The starting design is a nanobody that lies against the strands and nearby loops of its target, large ribosomal subunit protein uL24 from the Terrabacteria group, touching it with all three CDRs and part of the framework. Every structure and every effect on binding here comes from computation, not experiment.

The target sequence: MAARVKREDTVQVVRGRDKGKRGTVQQVDRREGVALVEGVNIVKKHVRAGQQTARQAGIISMETPIALSKLMPVCPSCDRPVRVGIKALQDGTKSRVCKRCGEMLS

The starting nanobody: QVQLVESGGGMVQPGGSLRLSCAASGFTFDRYSMSWVRRAPGKGPEWVSTISLSGGYRNYADSVKGRFTISRDNAKNTLYLQMNSLKPEDTALYYCAAVNLFSGEIHWGQGTQVTVSS

Folding the sequences together gives this model.
Amino acid sequence: MAARVKREDTVQVVRGRDKGKRGTVQQVDRREGVALVEGVNIVKKHVRAGQQTARQAGIISMETPIALSKLMPVCPSCDRPVRVGIKALQDGTKSRVCKRCGEMLS
Amino acid sequence: QVQLVESGGGMVQPGGSLRLSCAASGFTFDRYSMSWVRRAPGKGPEWVSTISLSGGYRNYADSVKGRFTISRDNAKNTLYLQMNSLKPEDTALYYCAAVNLFSGEIHWGQGTQVTVSS
């Protein structure tokens, strides 16, 4: 089944703290319903360090997974976040289409 | 078994350059965000830089912006830190870290020493 958001898509954040930001999808975890988007949802995360092993340092800046429901793919023709439809092709595969302009996104 | 092995440290005069490497094995390197963290003598750990899975997003601590460049080669499972215009305050033990951004799992290297002095 063709998915609404795929790895290497350009997506826009449409809800939450990063609303309006765009980035490239790095990975998708469909079981958890999240994706890593390059440059989006950046946090400074405290990671565990013991006193004797403090080289295992305490704060790292990183992308964090963002819910797929907060993302929309950007149609390159429309240059805006769009809803996608699914079109079944003659060879049995499925492709995403932009519901605004009709262009295929895959 | 998971290994991260840093190299490329050494002694250098102020204004000099060094390139650090971090060779990774035992895990799927391109599924991990990579970071450099340093620890100066008598100080707590300081985050230096982070690079995304693909290398397309890079972020730096203010103290090193414009002087340091993080990069990765996913075909060679290697992380790099190019350090230019080195200052005495950059003297530290430098560690690489690999973070799985979904699980939060983190792996650390043993560190490589960088010493900047006249």

Numbering is sequential along each chain and follows no antibody scheme. The nanobody's CDR2 makes hydrogen bonds to target E38 and S61, its CDR3 covers nonpolar target residues including L36, V47 and M62, and its framework rests on target Q56, A57 and I60. This design is our first lead, and each variant is made from the current lead and compared with it.

We begin in CDR3 with F102→I, which ranks lower. The phenylalanine lies across target Q27, D29, V34, L36 and P65, whereas the isoleucine variant cannot be placed with confidence. A branched side chain probably covers this broad patch less well than a flat ring.

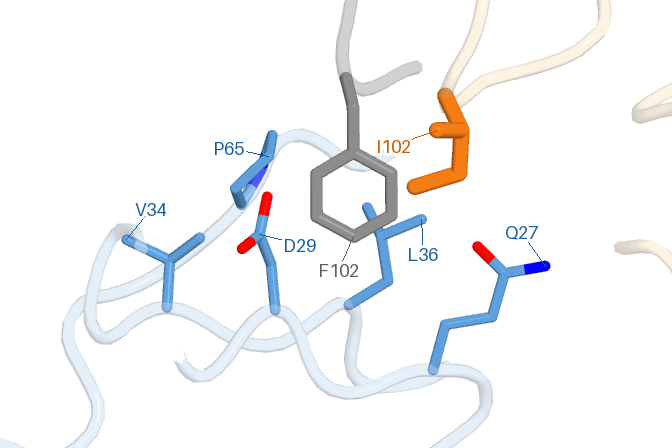
F102→I beside target Q27, D29, V34, L36 and P65, with the old side chain gray, the new one orange and target residues blue. These views use one predicted model apiece and draw its polar contacts as dashes; some don't hold up in repeat predictions, and the text doesn't count them.

In CDR2, L53→I is predicted to bind more weakly. The leucine only grazes target Q26, Q27 and L36, and its isomer yields no reliable pose. Such light contacts do not explain the loss.

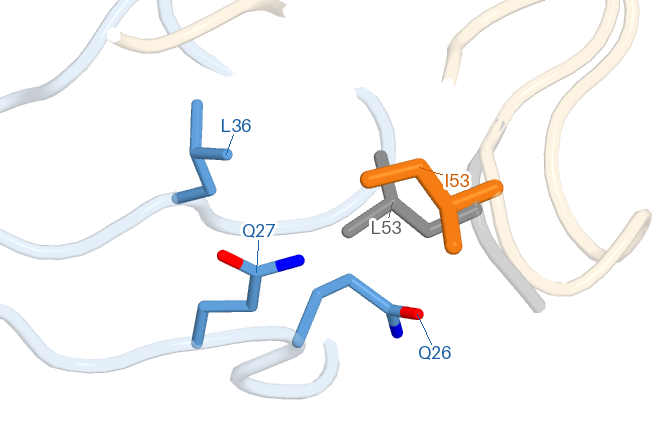
L53→I near target Q26, Q27 and L36.

With V99→K, in CDR3, predicted binding is far weaker. The valine sits against target M62, and how the lysine variant would sit is uncertain. Burying a charge beside a methionine is likely to be costly.

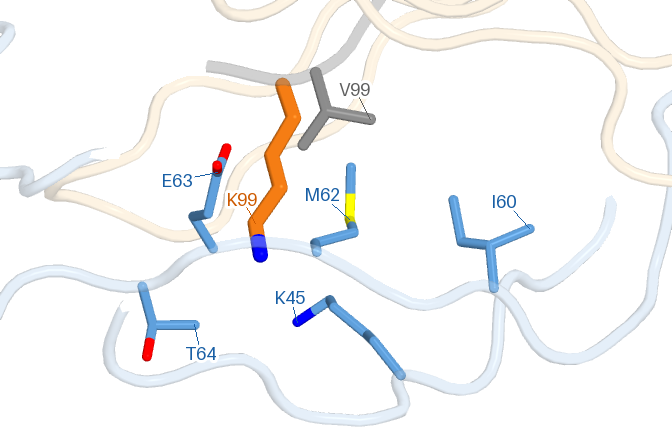
V99→K with target K45, I60, M62, E63 and T64.

Y57→E, in CDR2, ranks far lower. The tyrosine rests on target E38, G39 and I42 while its backbone hydrogen-bonds to E38. No trustworthy pose emerges for glutamate, which gives up the ring and may be repelled by E38.

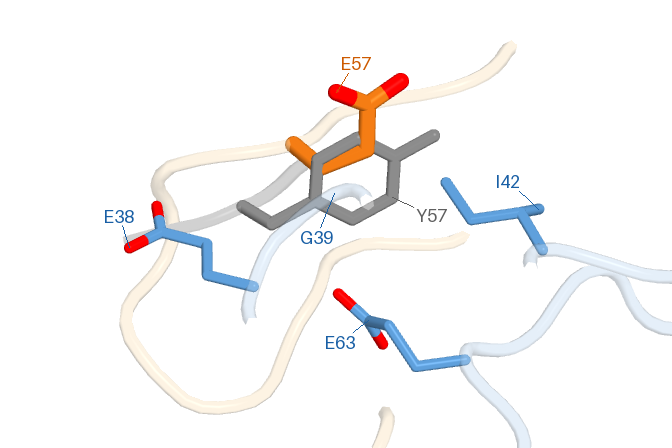
Y57→E beside target E38, G39, I42 and E63.

L53→Y underperforms in silico by a wide margin. Where leucine brushes target Q26, Q27 and L36, tyrosine leaves the complex poorly defined. There may be too little room for a large, rigid ring.

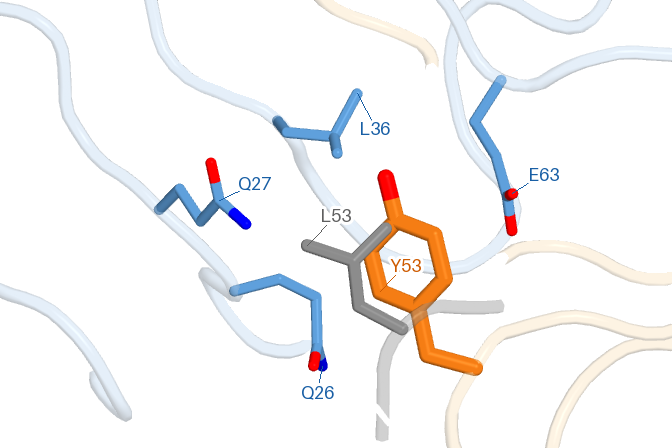
L53→Y with target Q26, Q27, L36 and E63.

Near the end of CDR3, I106→L ranks lower. The isoleucine leans on target V47, and the leucine variant has no dependable placement. The two are similarly hydrophobic, so shape is the likelier cause.

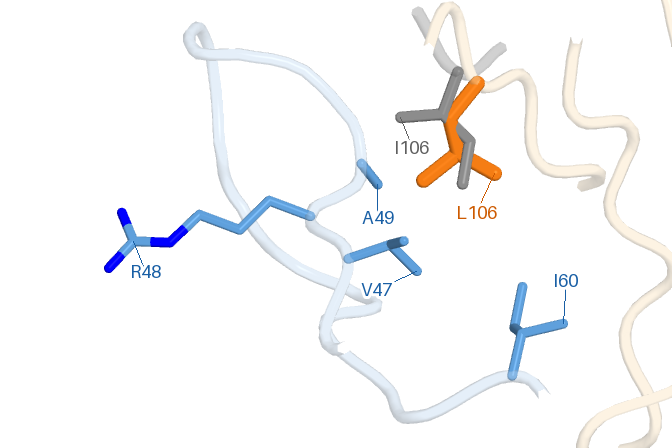
I106→L near target V47, R48, A49 and I60.

F102→S is predicted to bind far more weakly. The ring that spans target V34, L36 and P65 is gone, and the model settles on no clear arrangement. Serine fares worse than isoleucine, which suggests that nonpolar bulk replaces part of what the ring provides.

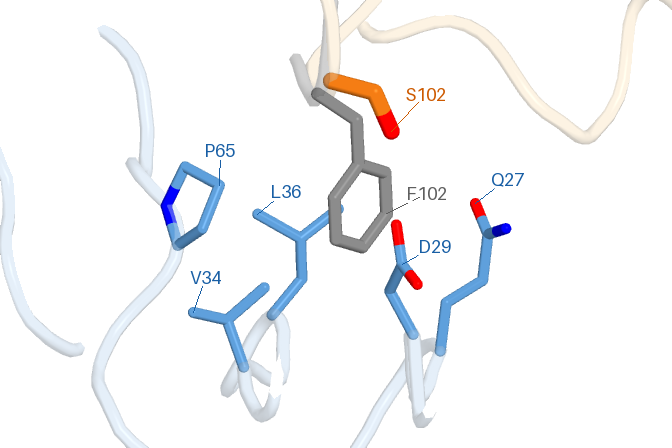
F102→S laid onto the earlier design's pose, with target Q27, D29, V34, L36 and P65.

At the base of CDR3, A97→Y ranks far lower. The alanine just reaches target I60, and the tyrosine variant cannot be positioned reliably. A light contact need not mean spare room, and the ring may crowd the interface or the nanobody itself.

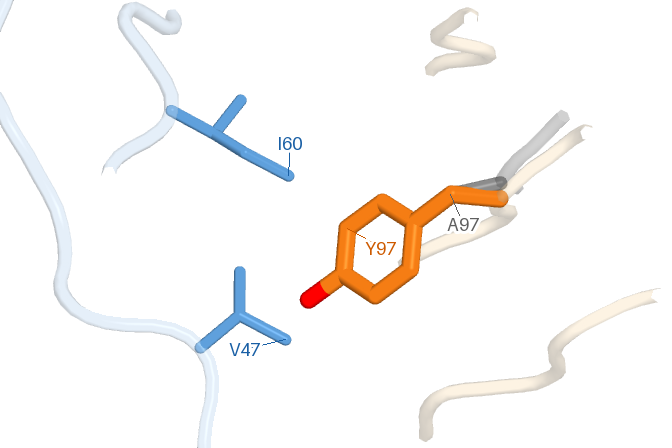
A97→Y beside target V47 and I60.

Predicted binding is weaker for S54→H, in CDR2. The serine hydrogen-bonds to target E38, while the histidine's contacts remain unresolved. Histidine can also donate a hydrogen bond, but probably not from where the short hydroxyl does.

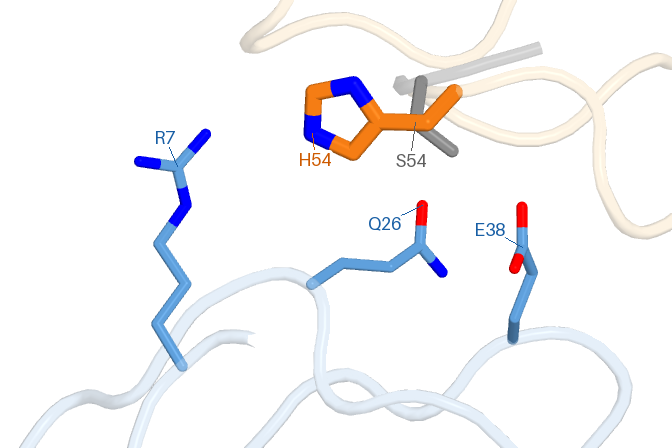
S54→H with target R7, Q26 and E38.

I106→S ranks higher and becomes the current lead. Isoleucine's packing against target V47 gives way to a hydrogen bond from serine to the backbone of target R48. Nearby, binder V99 now reaches target V47, binder W108 meets target I60, and the backbone of binder G109 bonds to target Q56, although binder Y57 loses its backbone bond to target E38. The smaller, polar residue seems to let this side of the nanobody settle closer.

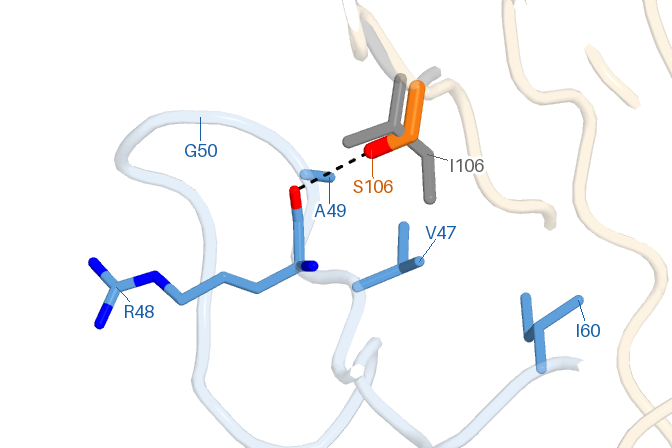
I106→S near target V47, R48, A49, G50 and I60.

On that background, F102→Q is predicted to bind far more weakly. Phenylalanine still covers the patch around target V34, L36 and P65, and glutamine gives no convincing pose. It is longer than serine, but its polar amide appears no better suited to these nonpolar side chains.

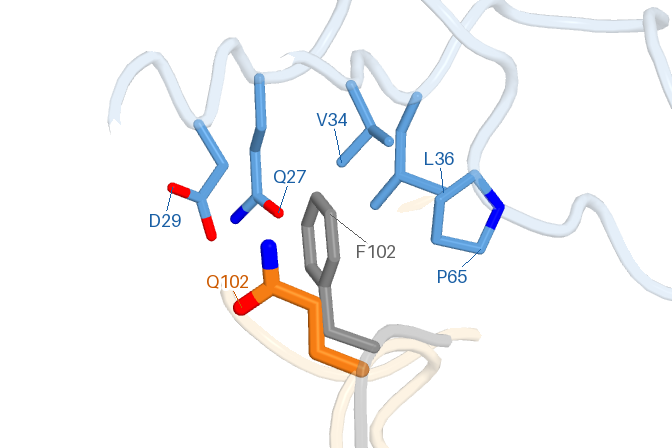
F102→Q beside target Q27, D29, V34, L36 and P65.

Y57→K ranks far below the current lead. A positive charge might seem a natural partner for target E38, but tyrosine also covers target G39 and I42, and the lysine variant's position is left in doubt. A flexible chain is probably a poor substitute for the ring.

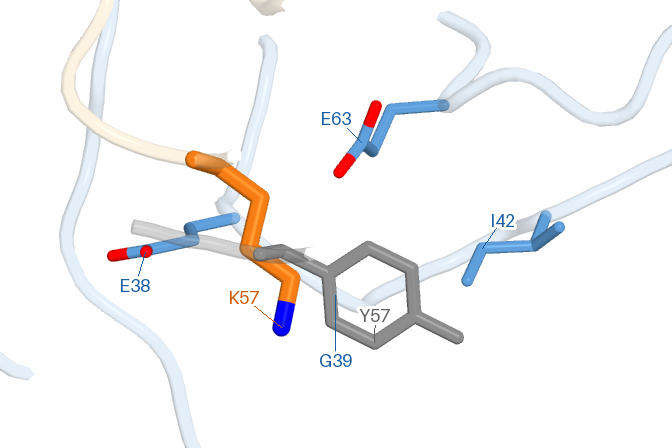
Y57→K with target E38, G39, I42 and E63.

L53→Y, now in the presence of binder S106, again underperforms heavily in silico. In the current lead the leucine touches target Q27 and its backbone bonds to target Q26. Tyrosine once more yields no well-defined complex, consistent with a tight space.

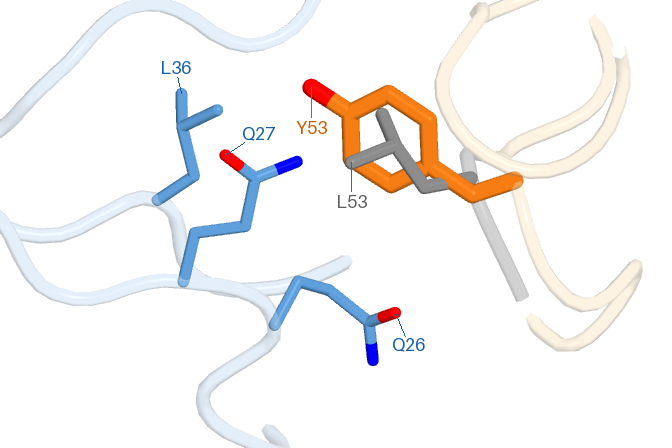
L53→Y near target Q26, Q27 and L36.

With Y57→R, predicted binding is far weaker. Tyrosine's contacts with target E38, G39 and I42 have no reliably modelled replacement. Since charges of either sign lose heavily here, the site seems to depend on aromatic packing more than on electrostatics.

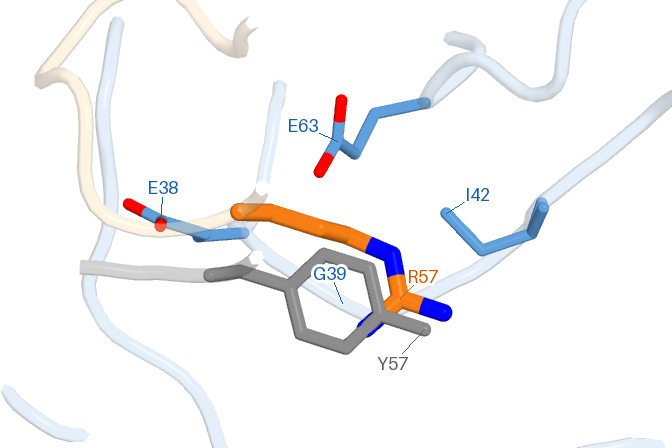
Y57→R beside target E38, G39, I42 and E63.

V99→I outperforms the current lead in silico and is carried forward with S106. Isoleucine keeps valine's contacts with target V47 and M62 and adds target I60. The extra carbon plausibly fills this hydrophobic cluster while preserving the branch close to the backbone.

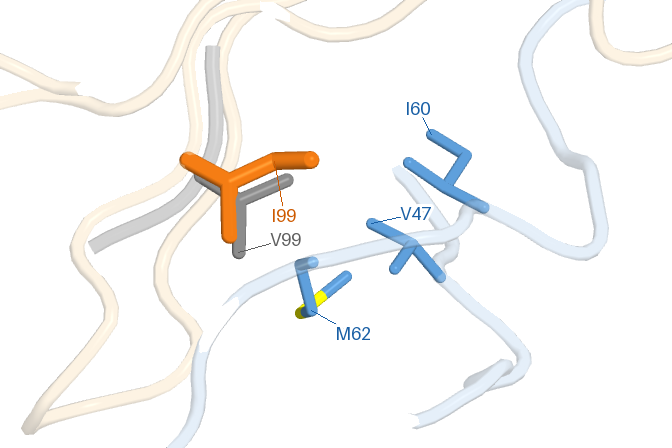
V99→I among target V47, I60 and M62.

In CDR2, T50→D ranks far lower. The threonine sits against target S61 and hydrogen-bonds to its backbone, while the aspartate variant finds no clear placement. A carboxylate cannot donate a hydrogen bond as a hydroxyl can, and its charge is probably hard to bury here.

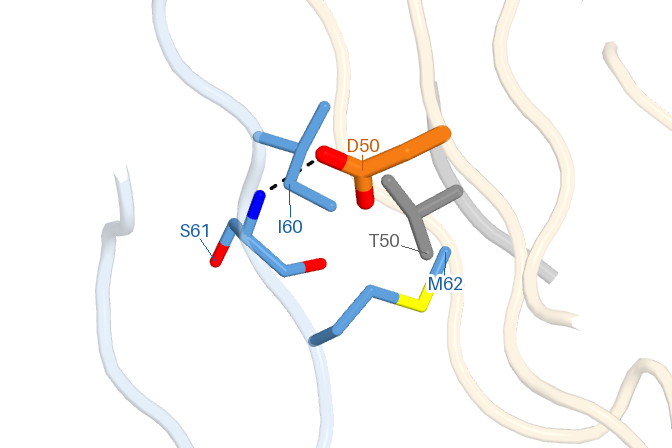
T50→D with target I60, S61 and M62.

G56→N is predicted to bind more weakly. The glycine's backbone hydrogen-bonds to target E38, whereas asparagine makes only glancing contact with it. Glycine may allow CDR2 a turn that aims this backbone at the carboxylate.

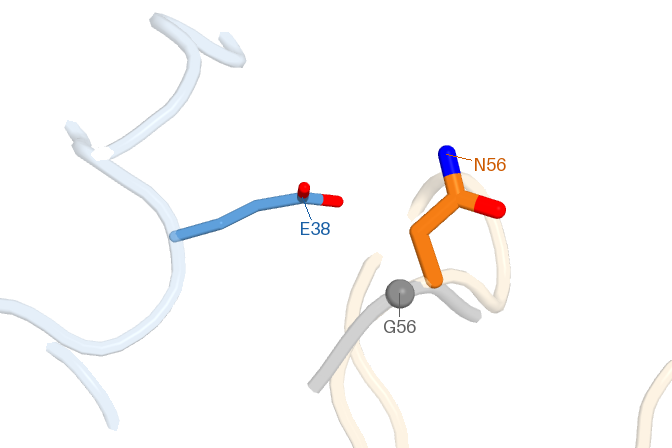
G56→N beside target E38.

I99→M ranks far lower. Methionine still meets target V47 and M62 but loses I60. Packing also disappears between binder R39 and target R55, binder T50 and target S61, and binder S52 and target E38. Hydrophobicity alone appears insufficient, and the longer, unbranched chain may shift how the whole nanobody sits.

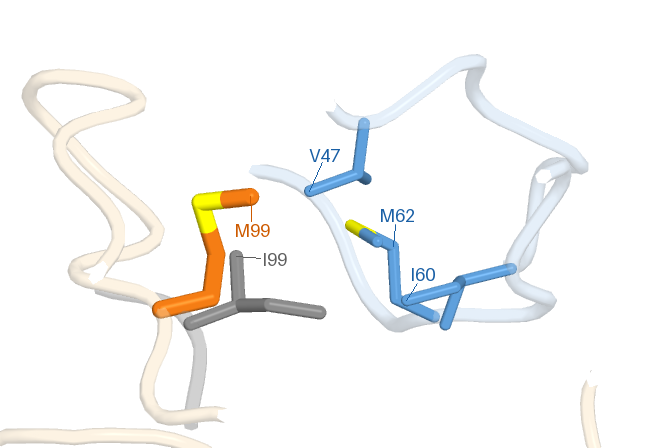
I99→M among target V47, I60 and M62.

L101→P, in CDR3, is predicted to bind more tightly and becomes the current lead. Leucine touches target L36, M62 and E63, and proline keeps only L36. CDR2 takes up that surface, with binder T50 reaching M62, binder L53 reaching L36 and binder Y57 reaching E63, though binder S52 no longer packs against target E38. Proline may stiffen CDR3 and make room for its neighbors.

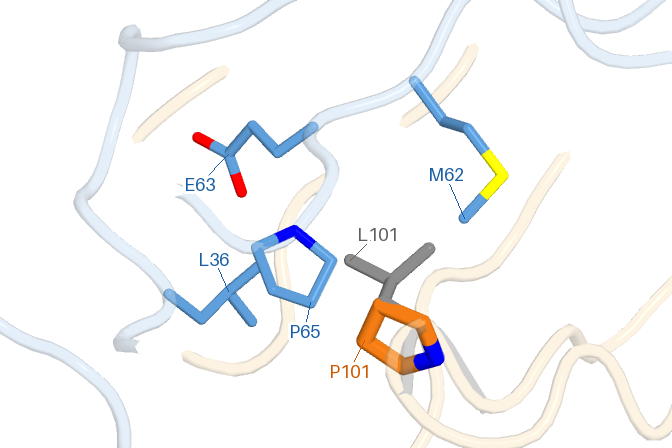
L101→P with target L36, M62, E63 and P65.

The best design overall is therefore V99→I/L101→P/I106→S, which ranks far higher than the start and has a confidently predicted interface.

Its sequence: QVQLVESGGGMVQPGGSLRLSCAASGFTFDRYSMSWVRRAPGKGPEWVSTISLSGGYRNYADSVKGRFTISRDNAKNTLYLQMNSLKPEDTALYYCAAINPFSGESHWGQGTQVTVSS

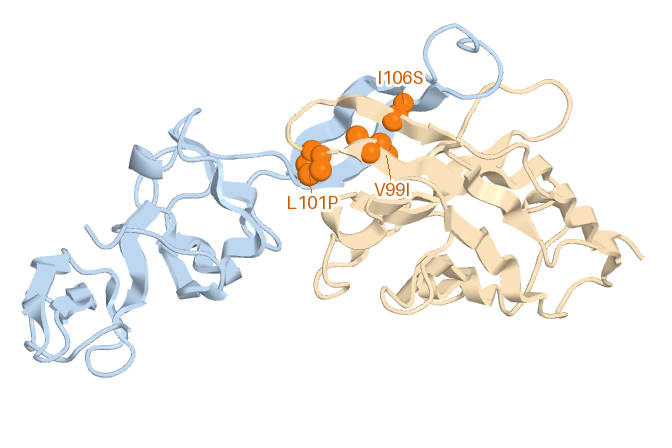
The whole final complex, with the target pale blue, the binder pale orange and the side chains that differ from the start as orange spheres.

So what does this target want? In CDR3, the predictions favor an aromatic ring at binder position 102, spread over target V34, L36 and P65, and a branched hydrophobic residue at 99, with isoleucine the best tried against target V47, I60 and M62. They favor compact residues nearby: proline at 101, and serine at 106, where it can bond to the target backbone.

In CDR2, they favor keeping the ring of Y57, leucine at 53, the hydroxyl of T50 against target S61, and the small S54 and G56 around target E38. The binder's framework tryptophans, W47 and W108, also lie against target I60 in the model, though no variant tests them. The predictions argue against charges at binder positions 50, 57 and 99, polar side chains at 102, bulky rings at 53, 54 and 97, and a long, unbranched chain at 99.